# Design review of an antibody Fv against a Mycobacteriales glyoxalase-like domain-containing protein

Target sequence: MITEIRLQSNDGESTARFWSAIFNVPAEELGDGSWRITPAGGPTVVVDTARVWETISRYVDVTVAVDSGAPDRLRALGFEVSVDGSKAVDVNGCDNTVFLVQT

Starting Fv: VH: QVQLVQSGAEVKKPGSSVKVSCKASGYTFTYYPISWVRQAPGQGLEYLGIIQVSTGQTNYNEKFKGRVTITADKSTSTAYMELSSLRSEDTAVYYCARPTKKRRESFTHMGVWGQGTMVTVSS VL: DVVMTQSPLSLPVTLGQPASISCRSSQSVLNDNGDNQLYWFQQRPGQSPRRLIYKASNRDSGVPDRFSGSGSGTDFTLKISRVEAEDVGVYYCMQNREPPLTFGQGTKLEIK

Structure prediction before any mutation:
Amino acid sequence: MITEIRLQSNDGESTARFWSAIFNVPAEELGDGSWRITPAGGPTVVVDTARVWETISRYVDVTVAVDSGAPDRLRALGFEVSVDGSKAVDVNGCDNTVFLVQT
Amino acid sequence: QVQLVQSGAEVKKPGSSVKVSCKASGYTFTYYPISWVRQAPGQGLEYLGIIQVSTGQTNYNEKFKGRVTITADKSTSTAYMELSSLRSEDTAVYYCARPTKKRRESFTHMGVWGQGTMVTVSS
Amino acid sequence: DVVMTQSPLSLPVTLGQPASISCRSSQSVLNDNGDNQLYWFQQRPGQSPRRLIYKASNRDSGVPDRFSGSGSGTDFTLKISRVEAEDVGVYYCMQNREPPLTFGQGTKLEIK
């Protein structure tokens, strides 16, 4: 069982909003520029904010069970979401790609 | 297409300031940092600093710290570099540059360059 | 600051012959993921710099395959297998492992 996923982002707040919208759970800022999203039924997501000159290299391709509102929440925040709502991409997080499966 | 278009040439007196603009088009401005690099006549390339447009976070070359300020205006998709207390040795072409990115790769710096802005400092 | 030292600084080459440019860093530019944070740029006369190589050995899109980069850690080489007239210009290496980002002094490639 995966309990935590740690990610890098060039804009930690933006990546935190991405995962907050996926899970419909508020993001918590940890005081050092990192962020935490804690869904009830899934792994905790922790986002580390890279310094502006750093080249980030960690990324994920994951499939996530989501509610039917997730694609529209992501679109409302300006994130790239496929037309059918099945895929979202976070450019600031090294193109972290989330496949959205409604349950 | 991705473009960075810089402001025109400037002639300045010692002790004054210059502010060079870099207008971005063809992409989402907040997705990429902007770097600034200069080149004195007949000389090599020198890093001034970088700004993360979405957050305003900067990193400056300490050689210029206190004299260089890099900013960005999201509403006009324009980055700025301001150099104060100008000296004759600040005469140079000033460039802005942006990284490129392939899917699932990190940013690779300075893949797209502005045309350069000549700043001449003379009395 | 990480010092980038290029050699030679002036490189006259006969058309069609190979050319080789060395770049040495004062400390390793290899990151924890095994990527060398090393770039090569070309500047033709009167033009803005153009990126040729990233991560030591990866050619940018549109860069001819006669250009190749190699090396790791502190020692890097840019090679041109067959120099063409359009290759005239100044070549710079750059590191982004540690701030500030720093360039080599440049190598001026000329046709003899």

The site centred on the target loop from Ala50 to Arg58, which offered hydrophobic Val52 and Trp53 alongside backbone groups available for hydrogen bonding. It also took in Asn10, Asp11 and the acidic strand residues Asp61 and Asp95.

Binder residues carry H: for the heavy chain or L: for the light chain, and target residues have no prefix. Numbering is sequential along each chain. Every structure and binding effect described here was computed, not measured.

## Step 1: tyrosine in place of H:Lys101 and H:Arg104, glutamine in place of L:Asn33

These mutations made predicted binding weaker than in the starting design. In CDR-H3, H:Lys101 had formed a salt bridge with Asp95, and H:Arg104 with Asp61. The tyrosines hydrogen-bonded to the same carboxylates but could not offset their charge, a plausible cost. In CDR-L1, glutamine lost the hydrogen bond to Ser57.

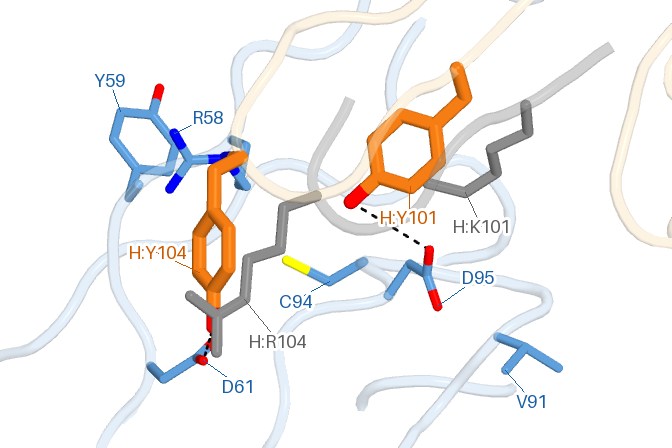
Tyrosine in place of H:Lys101 and H:Arg104, with old side chains gray, new ones orange and target residues, including Asp61 and Asp95, blue. Here and below, any dashes link polar atoms that lie close in one sampled model; the text follows the consensus of the predictions, so the two can differ.

## Step 2: arginine in place of H:Tyr31, glycine in place of H:Ser106, aspartate in place of L:Asn33

As far as predicted binding went, this set was beneficial, and it became the current lead. H:Arg31 in CDR-H1 lay against Val91 as tyrosine had, and L:Asp33 kept the hydrogen bond to Ser57. Glycine gave up serine's packing on Thr55 and Ile56 and its bond to the Ile56 backbone. These contacts did not explain the gain.

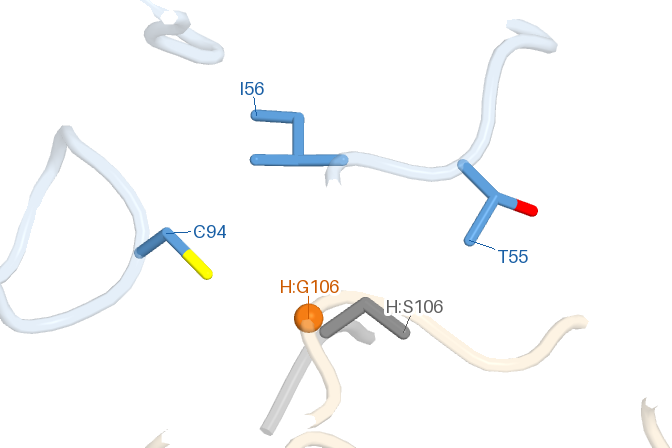
Glycine in place of H:Ser106, beside Thr55, Ile56 and Cys94.

## Step 3: proline in place of H:His109 and L:Leu101

According to the structural model, the prolines greatly decreased binding, and no reliable complex emerged. H:His109 in CDR-H3 had rested against Trp53 and hydrogen-bonded to its backbone, while L:Leu101 in CDR-L3 had only grazed it. Proline cannot supply that bond and may also have distorted either loop.

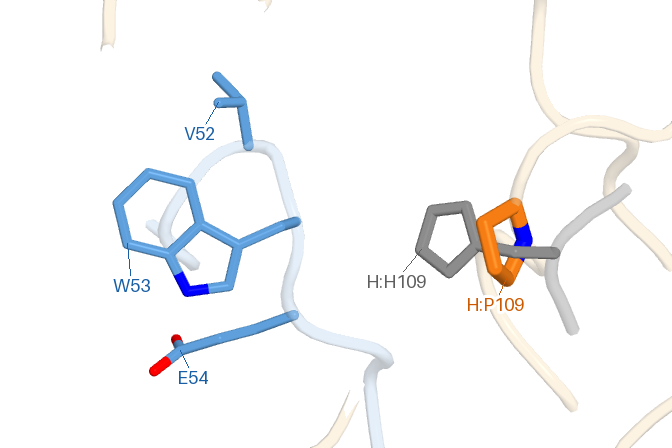
Proline in place of H:His109, with Val52, Trp53 and Glu54.

## Step 4: isoleucine in place of H:Thr58, leucine in place of L:Gln37

With this pair, predicted affinity rose, and both mutations entered the current lead. In CDR-L1, leucine exchanged a hydrogen bond to Thr55 for packing, which may have suited the threonine's methyl group. Position H:58 in CDR-H2 stayed at the fringe of Val52. Neither mutation was tested alone.

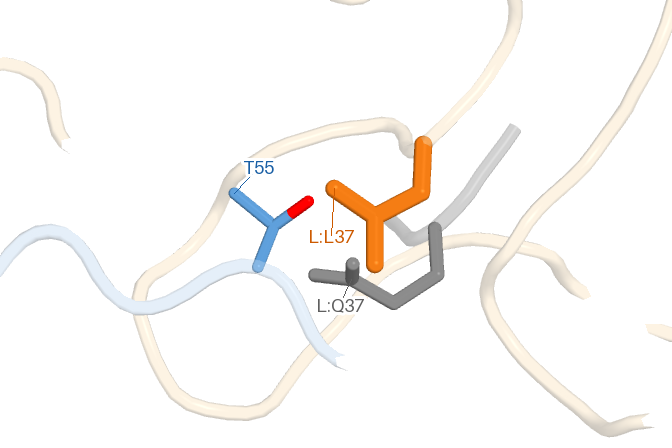
Leucine in place of L:Gln37, next to Thr55.

## Step 5: serine in place of H:Gly106, asparagine in place of L:Asp33, alanine in place of L:Pro99

Modelled binding under these mutations was impaired. In the current lead, L:Asp33 had come to form a salt bridge with Arg58, whereas neutral asparagine engaged Ser57. Serine recovered its contacts with Thr55 and Ile56, and alanine in CDR-L3 still met Trp53. The lost charge pair offered one explanation.

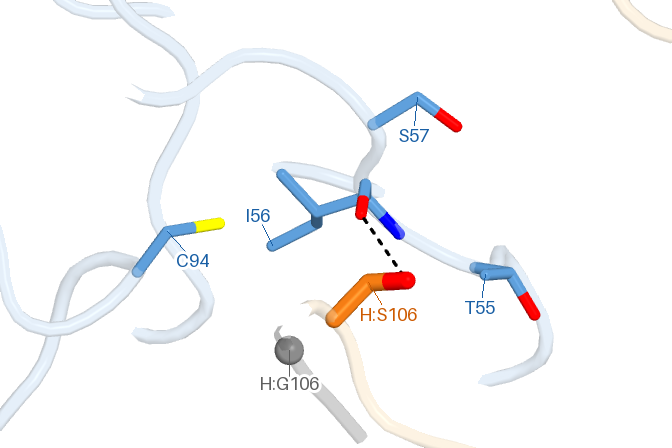
Serine in place of H:Gly106, with Thr55, Ile56, Ser57 and Cys94.

## Step 6: leucine in place of H:Gln52 and H:Lys101, alanine in place of L:Asn96

This combination made computed binding far weaker. L:Asn96 in CDR-L3 had hydrogen-bonded to Thr55 and the Trp53 backbone, which alanine's side chain could not do. H:Leu101 lay against Asp95 without balancing its charge, and the bridge from H:Arg104 to Asp61 also disappeared. New packing, including H:Leu52 against Asn10, apparently could not replace these polar contacts.

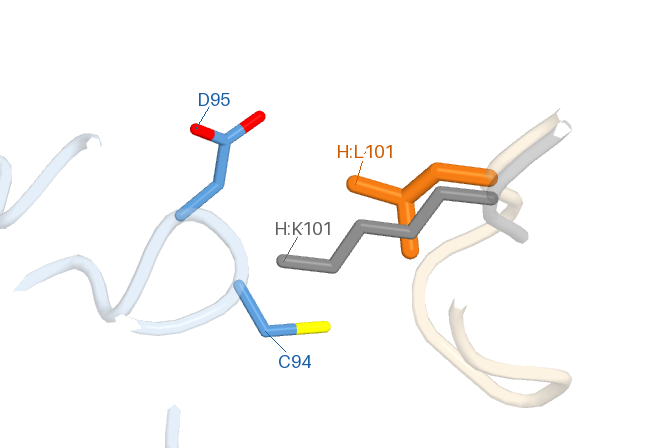
Leucine in place of H:Lys101 near Cys94 and Asp95, with the old binder laid onto the new pose.

## Step 7: leucine in place of H:Ile50, valine in place of H:Ile51, arginine in place of L:Asn96

For predicted binding, this set was severely detrimental, leaving no trustworthy pose. In CDR-H2, H:Ile50 had packed against Val52, with H:Ile51 only brushing it. Arginine was perhaps too long to reproduce asparagine's bonds to Trp53 and Thr55, though the heavy-chain mutations could have contributed.

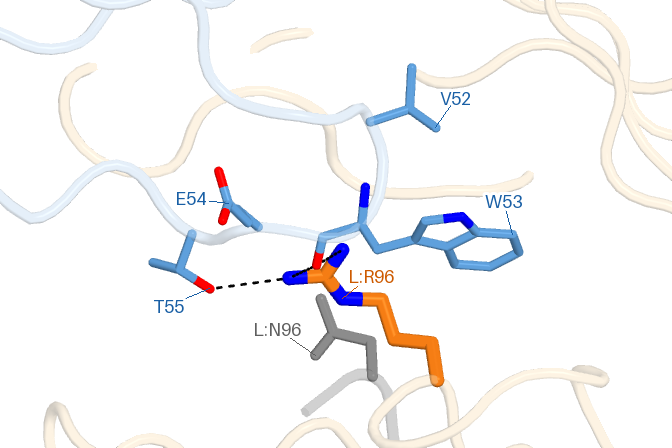
Arginine in place of L:Asn96, with Val52 through Thr55.

## Step 8: tyrosine in place of H:Arg104, glutamate in place of L:Asp33, asparagine in place of L:Lys55

In the structural model, these mutations decreased binding. Tyrosine again reduced the Asp61 salt bridge to a hydrogen bond. Glutamate kept the negative charge but left Arg58 for Ser57, suggesting that side-chain length mattered too. L:Asn55 in CDR-L2 lost lysine's marginal contact with Thr55, and L:Leu37 no longer packed there.

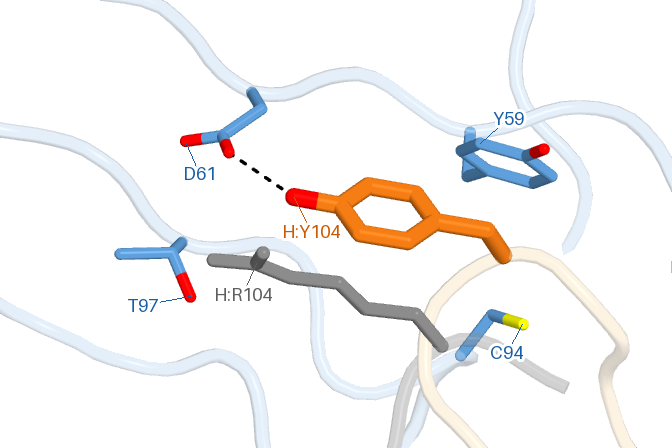
Tyrosine in place of H:Arg104, with Tyr59, Asp61, Cys94 and Thr97.

## Step 9: asparagine in place of L:Asp33, glutamine in place of L:Leu37

With these returns to the starting residues, expected affinity fell. The original hydrogen bonds to Ser57 and Thr55 came back, at the expense of the Arg58 salt bridge and leucine's packing. This supported the aspartate and leucine as a pair, without separating their contributions.

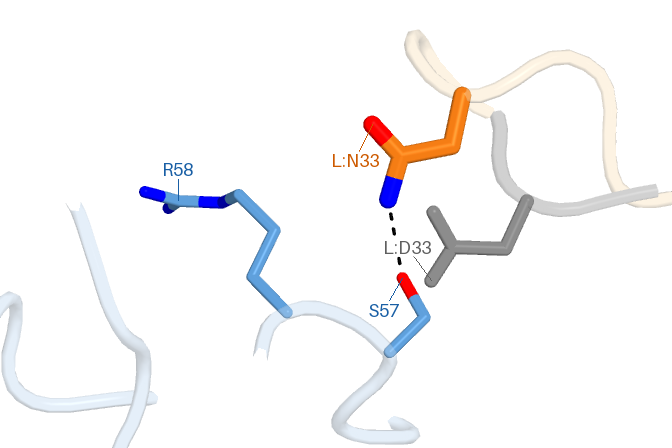
Asparagine in place of L:Asp33, beside Ser57 and Arg58.

## Step 10: isoleucine in place of H:Gly106, lysine in place of L:Asn96

Predicted binding under this pair was badly impaired. Lysine still bonded to Thr55 but switched from the backbone of Trp53 to that of Glu54, while isoleucine reached Cys94. H:Phe107 and H:His109 lost their hydrogen bonds to Thr55 and Trp53, so the added bulk may have unseated the target loop.

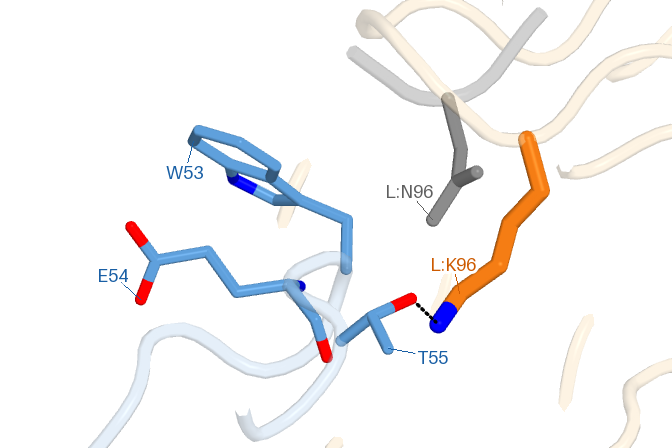
Lysine in place of L:Asn96, with Trp53, Glu54 and Thr55.

## Step 11: valine in place of H:Arg104, asparagine in place of H:Phe107

These CDR-H3 mutations made modelled binding weaker. Short, uncharged valine found no lasting partner where arginine had engaged Tyr59 and Asp61. Asparagine hydrogen-bonded to Asn10, against which phenylalanine had packed. H:Lys101 also lost its bridge to Asp95, again pointing to charge pairing as a likely factor.

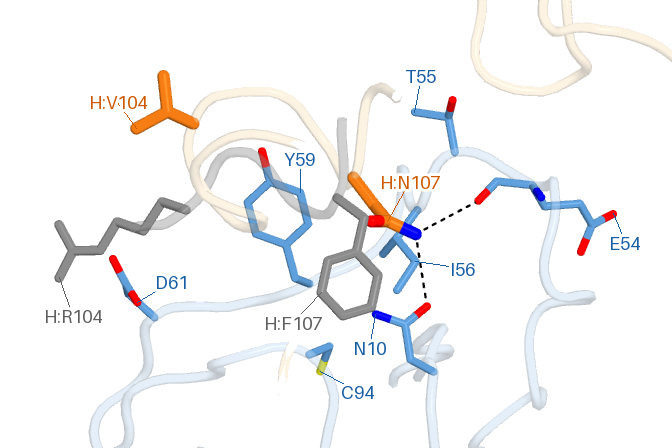
Valine in place of H:Arg104 and asparagine in place of H:Phe107, with Asn10, Ile56, Tyr59 and Asp61.

## Step 12: alanine in place of H:Pro33, leucine in place of L:Pro99

As far as computed binding went, replacing these prolines was detrimental. Position H:33 in CDR-H1 still only skimmed Val52, and leucine lay against Trp53 as proline had. The contacts gave no reason for the decline, although lost loop rigidity was a possibility.

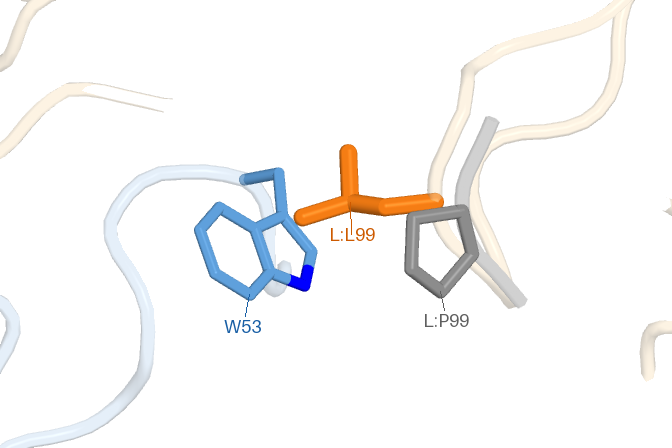
Leucine in place of L:Pro99, beside Trp53.

## Step 13: serine in place of H:Arg31, aspartate in place of H:Glu105

According to the model, this pair left binding about the same, and it was not carried forward. Serine gave up the contact with Val91, while aspartate in CDR-H3, like glutamate, made only glancing contact around Ile56. Neither position appeared to contribute much.

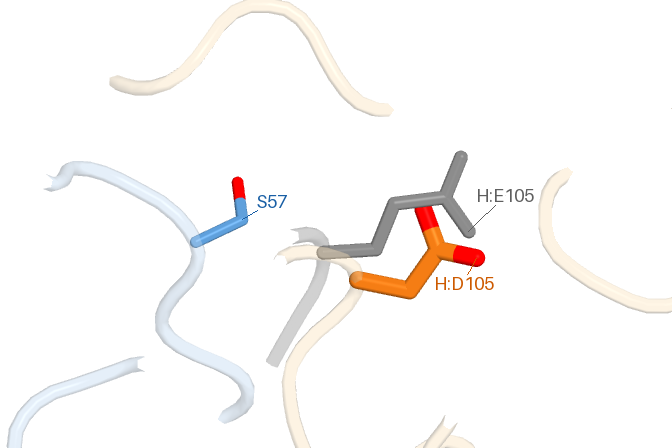
Aspartate in place of H:Glu105, near Ser57.

## Step 14: alanine in place of L:Pro99, phenylalanine in place of L:Leu101

With these CDR-L3 mutations, predicted affinity rose, and both joined the current lead. Phenylalanine packed against Trp53, which leucine had scarcely reached, and alanine preserved proline's contact with it. A broader aromatic surface against the tryptophan was a plausible cause, though alanine may have helped accommodate it.

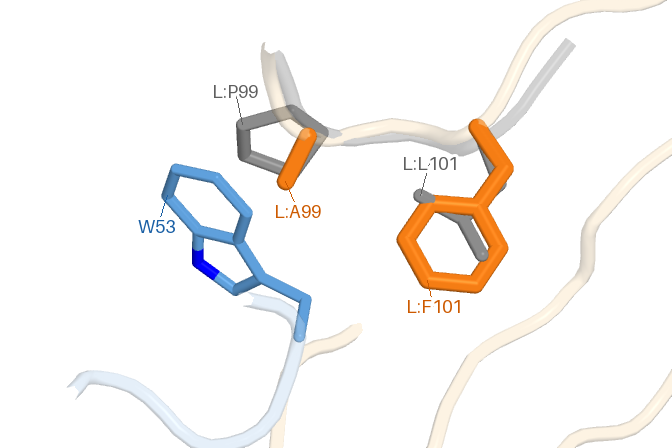
Alanine in place of L:Pro99 and phenylalanine in place of L:Leu101, with Trp53.

## Step 15: alanine in place of H:Ile50, tyrosine in place of H:Gln57, histidine in place of H:Arg104

Computed binding under this set was severely impaired, and the Fv could not be placed with confidence. H:Ile50 had supported Val52 and Trp53, H:Gln57 had bonded to the Val52 backbone, and H:Arg104 had engaged Tyr59, Asp61, Asp95 and Thr97. Alanine's small size and histidine's shorter reach and weaker charge could each have hurt, as could the tyrosine.

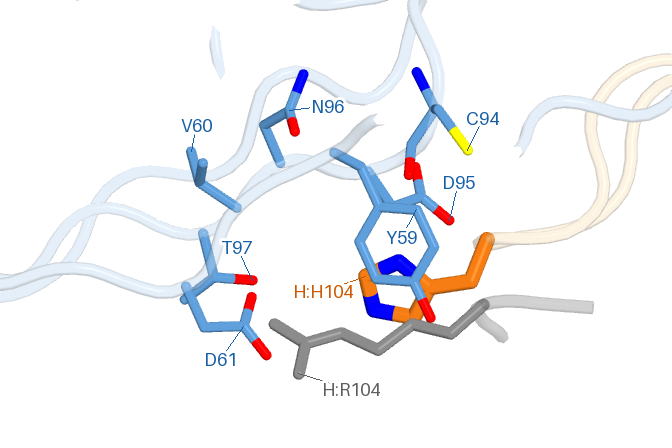
Histidine in place of H:Arg104, with Tyr59, Asp61, Asp95 and Thr97.

## Step 16: isoleucine in place of H:Thr55, tyrosine in place of L:Asn96

This pair made predicted binding much weaker. Tyrosine lost asparagine's hydrogen bonds to Trp53 and Thr55, and those from H:Phe107 and H:His109 went too. The pose shifted, taking position H:55 in CDR-H2 from Asp11 to Gly33 and Thr49. The ring was probably a poor fit for asparagine's polar niche.

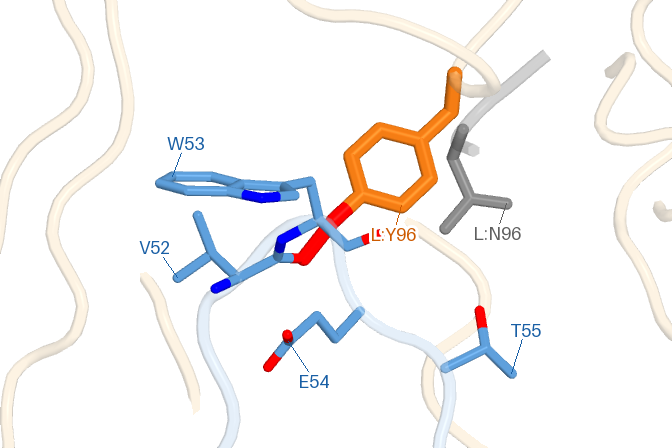
Tyrosine in place of L:Asn96, with Val52 through Thr55.

## Step 17: leucine in place of H:Ile51, tyrosine in place of L:Leu37

For modelled binding, these mutations were strongly detrimental. Position H:51 remained peripheral and tyrosine still met Thr55, but L:Asp33 lost Arg58 and L:Asp35 lost its hydrogen bond to Ser57. The larger ring may have displaced CDR-L1, even though L:Asp32 picked up a salt bridge to Arg58.

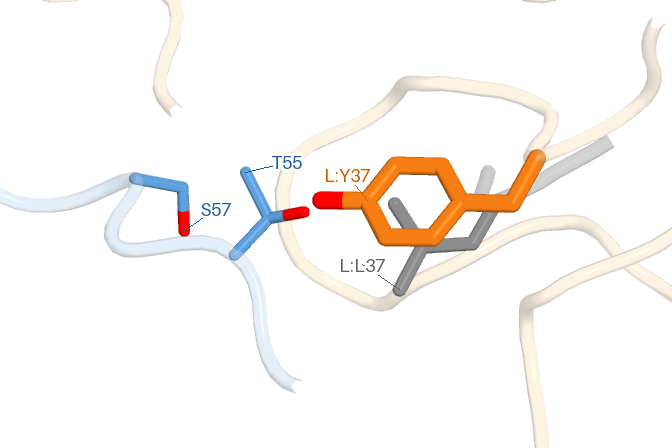
Tyrosine in place of L:Leu37, beside Thr55 and Ser57.

## Step 18: tryptophan in place of H:Gln57, histidine in place of H:Glu105

According to the structural model, this pair decreased binding. Tryptophan in CDR-H2 traded the bond to the Val52 backbone for packing against Thr49 and Arg51, while histidine hardly reached Tyr59. The pose moved, and the links from H:Ser54 to Asp11 and H:Lys101 to Asp95 broke, which likely outweighed the new packing.

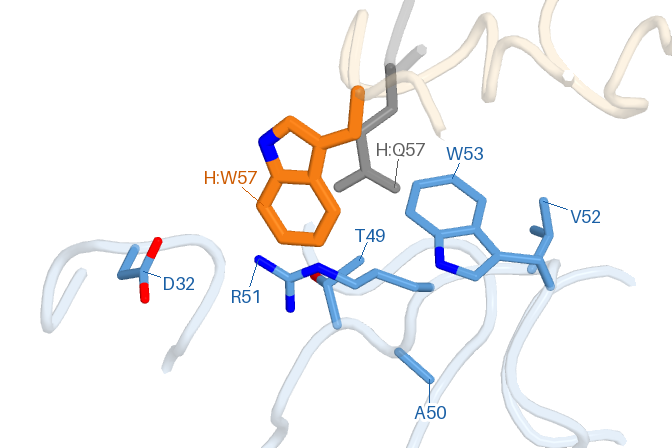
Tryptophan in place of H:Gln57, with Asp32 and Thr49 through Trp53.

## The resulting design

The best design was the lead from step 14, with a confidently modelled interface and far better predicted binding than the start. It carried H:Arg31, H:Ile58, H:Gly106, L:Asp33, L:Leu37, L:Ala99 and L:Phe101.

Final Fv: VH: QVQLVQSGAEVKKPGSSVKVSCKASGYTFTRYPISWVRQAPGQGLEYLGIIQVSTGQINYNEKFKGRVTITADKSTSTAYMELSSLRSEDTAVYYCARPTKKRREGFTHMGVWGQGTMVTVSS VL: DVVMTQSPLSLPVTLGQPASISCRSSQSVLNDDGDNLLYWFQQRPGQSPRRLIYKASNRDSGVPDRFSGSGSGTDFTLKISRVEAEDVGVYYCMQNREAPFTFGQGTKLEIK

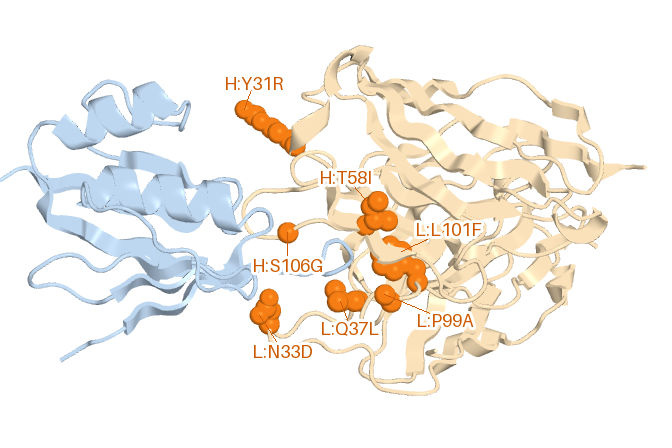
The whole final complex, with the target pale blue, the binder pale orange and side chains that differ from the start as orange spheres.

## What this target wanted from a binder

Mutations always came in groups, so preferences at single positions remain inferences. Along the target loop, the predictions favored compact hydrogen-bonding side chains, especially L:Asn96: every design with alanine, arginine, lysine or tyrosine there fared far worse. H:His109 and H:Gln57 also held the loop's backbone. Around these bonds they favored hydrophobic packing, with H:Ile50 against Val52, L:Phe101 and L:Ala99 against Trp53, and L:Leu37 against Thr55.

The predictions also favored complementary charges: long basic side chains at H:101 and H:104 for Asp95 and Asp61, and a short acidic one at L:33 for Arg58. They argued against neutralizing those pairs, introducing proline at H:109 and L:101, or adding bulk at L:96, L:37, H:57 and H:106. New packing seldom appeared to pay when it cost the polar contacts around it.